The starting design is a helical minibinder of 90 residues, set against the strands and loops of its target, ornithine monooxygenase.

Target sequence: MIFEITIQVRVANYPEGLEWYRTLMNREPDFIPHEGFAEWELIPGCWLQVAEGEPAPGSGPIRLGVQHIERERQRLAQHLKTESFTIYTRDEVPVKWGTFTDPWGNRIGLFEYLNKDEERERIRTIASK

Starting design: GFQKKLLRVISIVDQMARAEKEADKEELLREAREAIEELMEKLAEEGTAAAEALRKKMEGIGKNLAGMAQDKKKITKLPRYLISLFEENQ

Structure prediction before any mutation:
């Protein structure tokens, strides 16, 4: 049984990468054993690692569920000085979503559920763990 | 070699993560610091870039160890991270 996952992104400049992901996560890392490595527990048992090293972007993206994707886009544009990403909607798709890259080419996706009652229940279930 | 010394550090830190009594945690913290210093000394003798990179990481861990020991979430993550350092340096 798989009971935990860790996902690593590599950044060529750790101080810059740490700040970029601190801004994306809008909070401090949960684990920094030494300079050059930081982790956030995104939800119980799921960790994002930022490690100093040669970037090797995969097929990605890493997709993050957020409550207010337009607010996140505005916040990120303001603090990261990056171009705004397009938010897509389609009638047959139950989420709004968008994709962008960090400065090292790692692909990040955000999505927001259109049905807020369903979203609230998903968040409640995660919080009960 | 330094691999054996790193394994000893991992063992002591794993015991720290599992310890319940404060007196046991304090003794293990002392032992871990000593083991880290011995490991760092051995790594300095190796003279390679890889050994120096690992030495710097261990120095950082040593500096942060007391703080990590006070946080259950952090101290339980540390043995697994140290194992990854061991695997990278075989």

The structures and the effects on binding described here are a prediction model's estimates, presumably reasonable but not measured.

The binder meets the target with its third and fourth helices. Helix 3 lies along the target's loop residues Pro33 and His34. Helix 4 covers the target's Phe31, Phe37 and Trp47, and its basic side chains pair with the target's Glu4, Glu39 and Glu41. Each trial alters the binder and is compared with the baseline, the best design up to that point.

The first trial puts arginine in place of Lys77, a helix 4 residue that rests on the target's Phe31 and Trp47 and forms a salt bridge with its Glu39. The result is a large predicted gain, and Arg77 enters the baseline. It keeps those contacts and also pairs with the target's Glu4, which the binder's Arg80 no longer holds steadily. The broad guanidinium group probably spans these carboxylates as lysine's amine cannot.

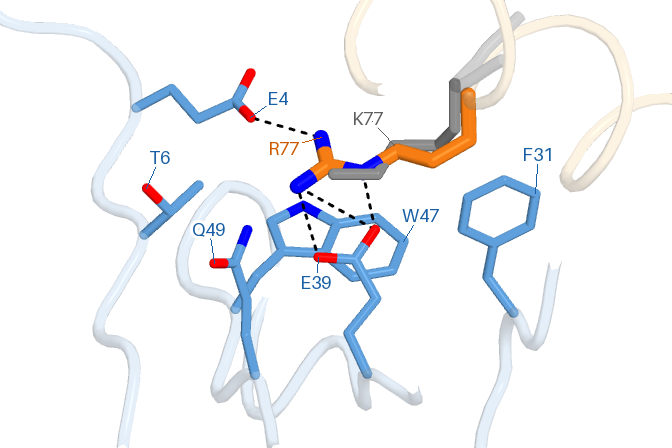
Arginine (orange) in place of Lys77 (gray), with target residues in blue, including Glu4, Phe31, Glu39 and Trp47. Here and below, any dashes link polar atoms that lie close in one sampled model; a bond that most other predictions lack is treated as absent in the text.

Next come glutamine in place of Lys57, histidine in place of Lys73 and aspartate in place of Arg80. Lys57, on helix 3, touches the target's His34. Lys73, on helix 4, lies against the target's Trp47 and pairs with its Asp30 and Glu41. A large predicted loss follows. Gln57 still touches His34, but His73 and Asp80 have no stable partner, and the binder's Tyr81 leaves the target's Phe31. Removing positive charge beside an acidic surface is a likely cause.

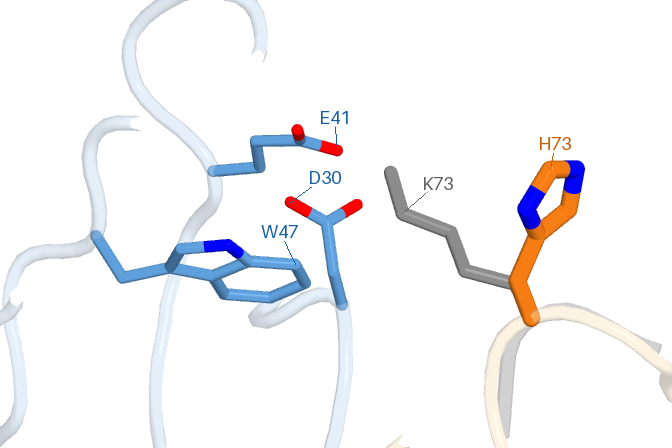
Histidine in place of Lys73, near the target's Asp30, Glu41 and Trp47.

The third trial stays on helix 4, with tyrosine in place of Lys74, glycine in place of Leu78 and tyrosine in place of Arg80. Lys74 and Leu78 both press against the target's Phe31. The predicted loss is large, and the binder cannot be placed reliably on the target. Glycine may uncover Phe31 and loosen the helix, although either tyrosine could also contribute.

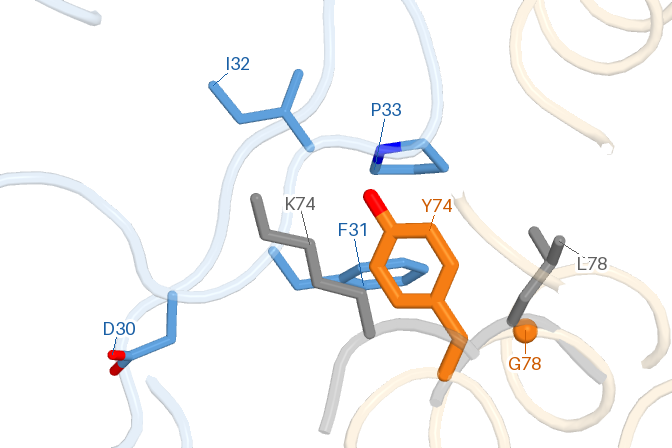
Tyrosine in place of Lys74 and glycine in place of Leu78, beside the target's Asp30 to Pro33.

Lysine in place of Ile61 alters a helix 3 residue that sits against the target's Pro33 and His34. This change alone brings a large predicted loss, with no dependable bound arrangement. The site probably shields the side chain from water, which is costly for a charge without a partner.

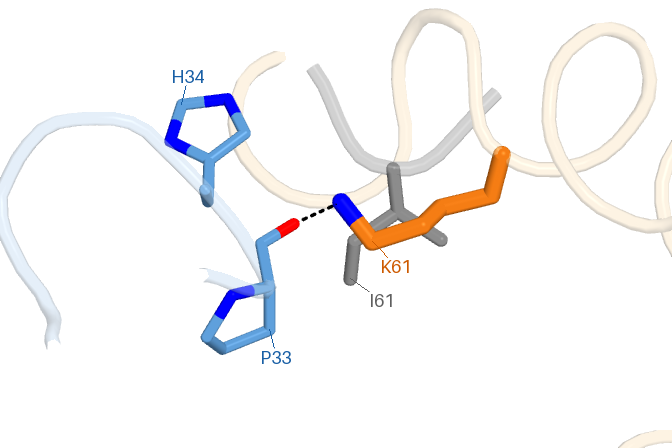
Lysine in place of Ile61, with the target's Pro33 and His34.

The fifth trial combines glutamate in place of Lys57, arginine in place of Asn64, arginine in place of Lys73 and phenylalanine in place of Leu78. Asn64, on helix 3, hydrogen bonds to the backbone of the target's Pro33; the others meet its His34, the acids around Trp47, and Phe31, respectively. Together they give a large predicted loss. The binder's position becomes too uncertain to read contacts from, so crowding by the larger side chains is only a guess.

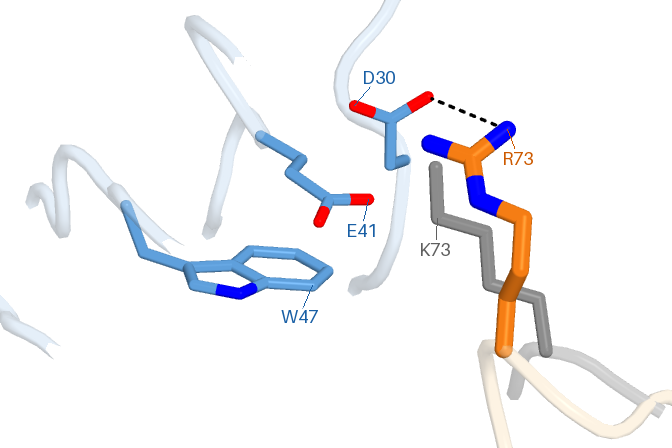
Arginine in place of Lys73, alongside the target's Asp30, Glu41 and Trp47.

Glycine in place of Ala44 removes a methyl group from helix 2, at a site with no lasting target contact. Predicted binding is about the same, and the baseline keeps alanine. Gly44 makes no contact either, which probably explains the indifference.

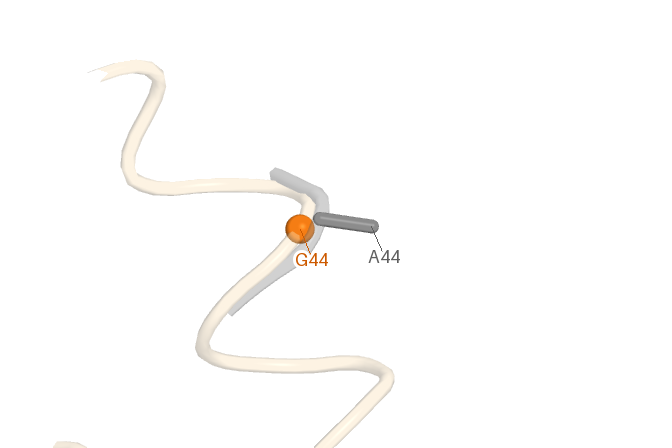
Glycine in place of Ala44, with no target residue near enough to show.

The seventh trial puts tyrosine in place of Met68, which reaches from helix 3 to the target's Phe31 and Pro33. It gives a predicted loss. Tyr68 keeps that packing and hydrogen bonds to the backbone of the target's Ile32 and Pro33, while the binder's Asn64 loses its bond to Pro33 and its Tyr81 leaves Phe31. The new hydrogen bonds may not repay the cost of taking the hydroxyl out of water.

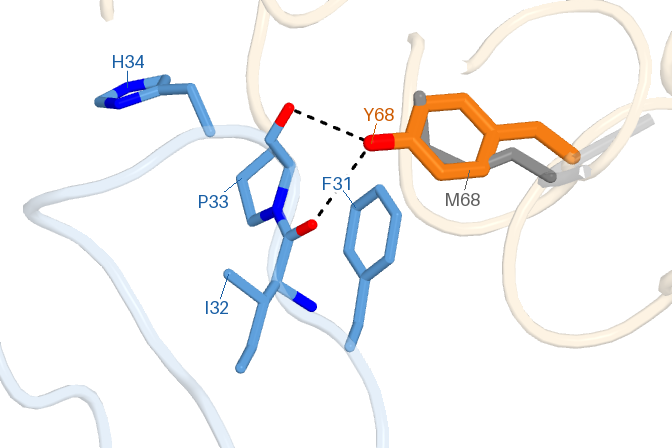
Tyrosine in place of Met68, next to the target's Phe31, Ile32, Pro33 and His34.

The next variant carries glutamate in place of Gln15 on helix 1, serine in place of Thr48 in a loop, aspartate in place of Lys63 on helix 3 and histidine in place of Arg80. None of the old residues holds the target consistently. The outcome is a predicted loss. His80 only grazes the target's Glu4 and Thr6, and the rest stay unengaged, so contacts explain little. A more negative binder may suit this acidic site less well.

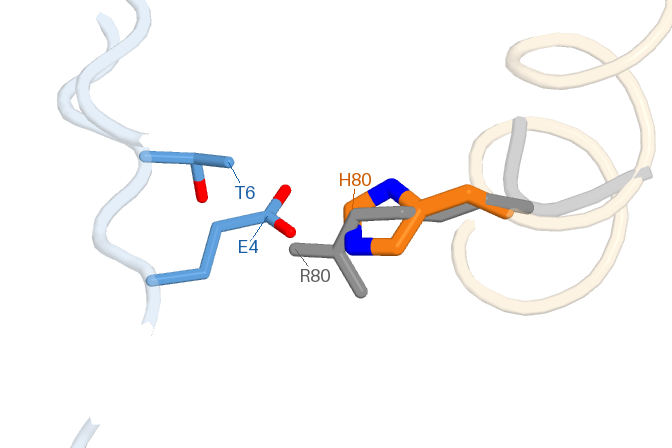
Histidine in place of Arg80, near the target's Glu4 and Thr6.

Leucine in place of Arg77 puts a hydrocarbon where the baseline covers the target's Phe31 and Trp47 and pairs with its Glu4 and Glu39. A predicted loss results. Leu77 still lies on the rings but cannot form salt bridges, and a new pairing of the binder's Arg80 with Glu39 apparently does not make up for that. The binder's Lys73 and Tyr81 also lose some packing.

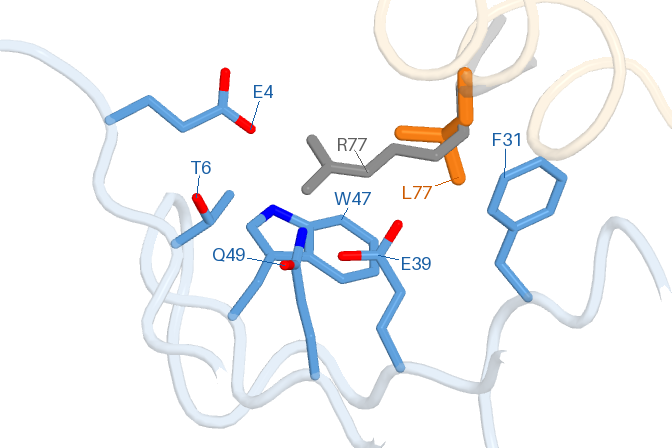
Leucine in place of Arg77, among the target's Glu4, Phe31, Glu39 and Trp47.

The tenth trial has methionine in place of Lys57, glutamate in place of Ile61 and lysine in place of Arg77, affecting contacts with both the target's Pro33 and His34 and its Glu4 and Glu39. There is a large predicted loss, and no trustworthy placement of the binder. A charge at position 61 is again a suspect, as is undoing the first change, but their shares cannot be separated.

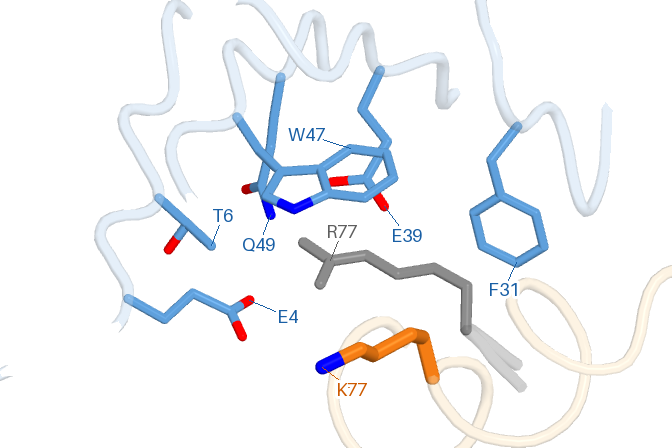
Lysine in place of Arg77, with the variant laid onto the baseline's pose near the target's Glu4, Phe31, Glu39 and Trp47.

Another combination joins glutamate in place of Gln15, serine in place of Gly60, tyrosine in place of Met68 and lysine in place of Arg80. Gly60, on helix 3, just brushes the target's Pro33 and His34, Met68 covers its Phe31 and Pro33, and the other two lack regular partners. The set yields a predicted loss. Ser60 meets His34, Lys80 pairs with the target's Glu4, and Tyr68 again bonds to the target's backbone, while the binder's Ile61, Asn64 and Tyr81 give up contacts. Tyr68 is a plausible cause, given its result alone.

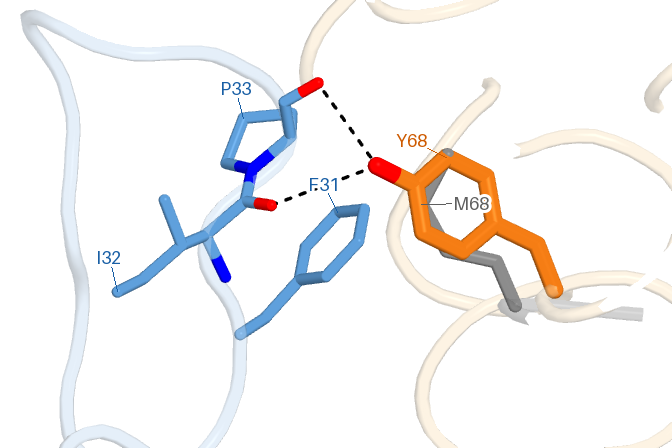
Tyrosine in place of Met68, with the target's Phe31, Ile32 and Pro33.

Valine in place of Ile61 trims a carbon from the side chain facing the target's Pro33 and His34. The prediction is essentially unchanged, so isoleucine stays. Val61 no longer reaches His34, but it rests on Pro33 and their backbones share a hydrogen bond. Nonpolar character seems to matter more here than exact size.

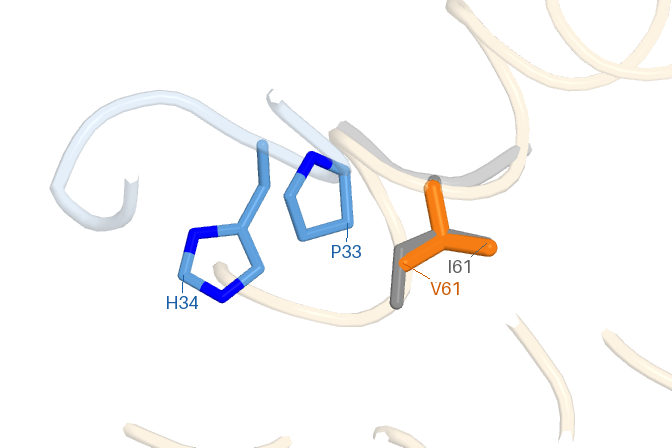
Valine in place of Ile61, beside the target's Pro33 and His34.

The thirteenth trial brings alanine in place of Glu38 on helix 2, phenylalanine in place of Met68 and lysine in place of Arg80. Of these, only Met68 steadily touches the target, at Phe31 and Pro33. This is a predicted gain, and all three changes join the baseline. Phe68 covers the same residues, Lys80 pairs with the target's Glu4, and Ala38 has no partner. The hydrophobic ring, the salt bridge and the removal of a negative charge could each help. The binder's Asn64 and Tyr81 lose the same contacts as with Tyr68, which suggests that those contacts were not tyrosine's main problem.

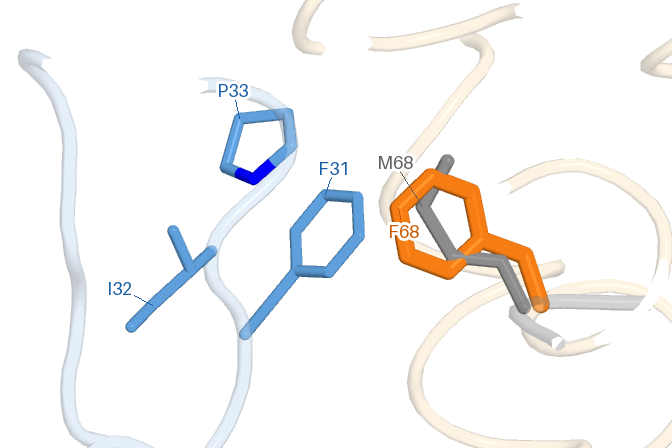
Phenylalanine in place of Met68, near the target's Phe31, Ile32 and Pro33.

On this baseline, lysine in place of Arg77 revisits the residue bridging the target's Glu4 and Glu39, now that the binder's Lys80 also reaches Glu4. The predicted loss is large. Lys77 holds the target's Phe31, Trp47 and Glu39 but misses Glu4, while the binder's Asn64 regains its backbone bond. Lys80 apparently cannot stand in for arginine's reach.

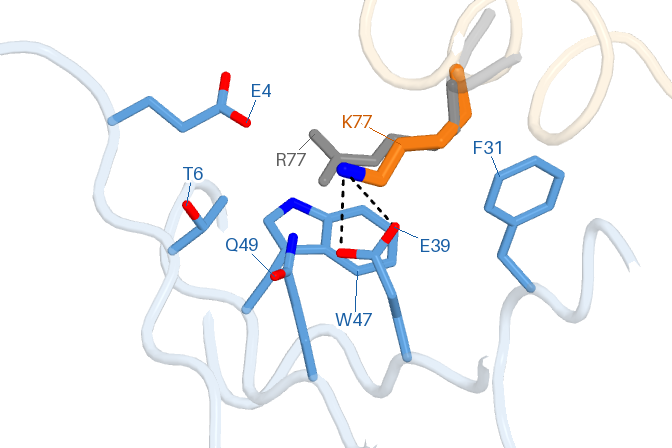
Lysine in place of Arg77, among the target's Glu4, Phe31, Glu39 and Trp47.

The fifteenth trial introduces glycine in place of Thr48, serine in place of Gly60, glutamate in place of Gly67 on helix 3 and glutamine in place of Ser84 on helix 4. Apart from Gly60's faint touch on the target's Pro33 and His34, none engages the target. A predicted gain carries all four into the baseline. Ser60 settles against His34 as the binder's Ile61 leaves it, and Gln84 hydrogen bonds to the target's Gln49. Since Gly48 and Glu67 find no partner, these new contacts are the likelier explanation, though neither is tested alone.

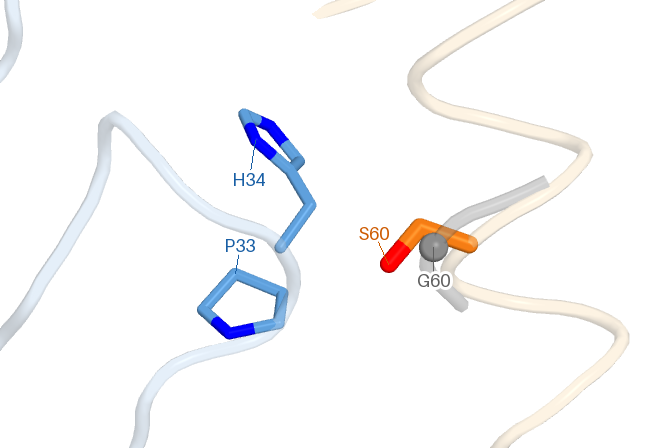
Serine in place of Gly60, next to the target's Pro33 and His34.

Then come arginine in place of Lys73, leucine in place of Tyr81 and glycine in place of Gln84, all on helix 4. Lys73 meets the target's Asp30, Glu41 and Trp47, and Gln84 its Gln49. Tyr81 nestles against the target's Pro33, His34 and Phe37, hydrogen bonding to His34. The variant shows a predicted loss. Arg73 keeps the salt bridges but leaves Trp47, Leu81 touches the target's Phe31, Pro33, Phe37 and Glu39, and the binder's Ile61 shifts from Pro33 to His34. The missing hydrogen bonds to His34 and Gln49 may account for the decline.

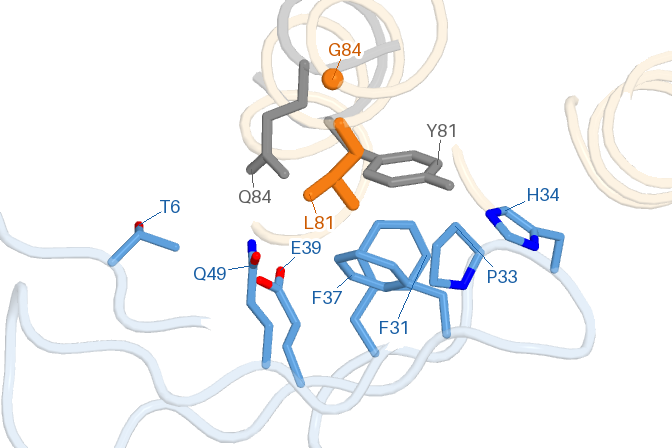
Leucine in place of Tyr81 and glycine in place of Gln84, with target residues including Pro33, His34, Phe37 and Gln49.

Threonine in place of Gly48 restores the original residue at a loop position with no steady hold on the target. Predicted binding stays about level, and the baseline retains glycine. Thr48 is equally unengaged, suggesting that this position contributes little to the gain in the fifteenth trial.

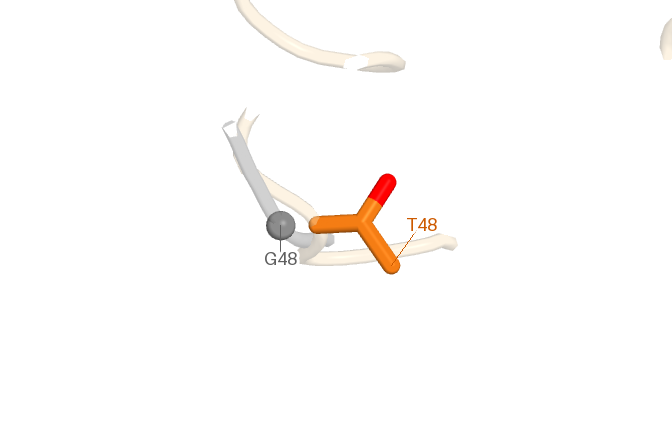
Threonine in place of Gly48, with no target residue close enough to draw.

The best design overall is that of the fifteenth trial, a large predicted gain over the start with a confidently modelled interface. It differs from the start by Ala38, Gly48, Ser60, Glu67, Phe68, Arg77, Lys80 and Gln84.

Final design: GFQKKLLRVISIVDQMARAEKEADKEELLREAREAIEALMEKLAEEGGAAAEALRKKMESIGKNLAEFAQDKKKITRLPKYLIQLFEENQ

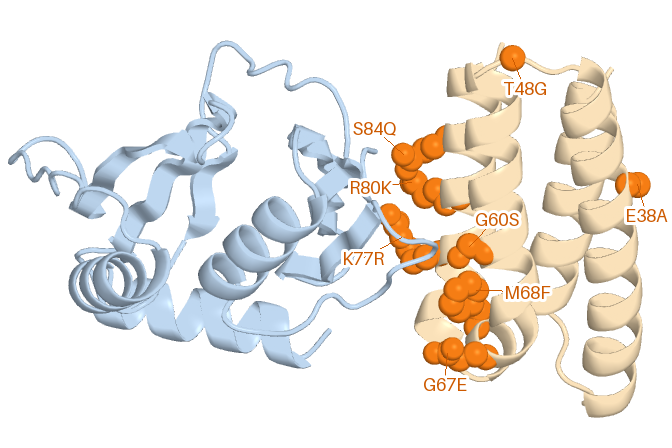
The whole final complex, with the target pale blue, the binder pale orange and side chains that differ from the start as orange spheres.

The predictions favor a binder that covers the target's Phe31 and Pro33 with nonpolar surface and meets the surrounding acids with positive charge. The clearest preference is for arginine at binder position 77, which lies on the target's Phe31 and Trp47 while bridging its Glu4 and Glu39. Position 61 calls for a branched nonpolar side chain, either isoleucine or valine. Evidence from combined changes, which is less direct, supports phenylalanine at 68, leucine at 78 and lysine at 73, 74 and 80. It also supports serine at 60 and tyrosine at 81 against the target's His34, and glutamine at 84 to reach its Gln49.

The predictions disfavor a charge at binder position 61, lysine or leucine at 77, and tyrosine at 68 despite its hydrogen bonds. More tentatively, they argue against glycine on the contact face of helix 4 and against stripping that helix of its positive charge.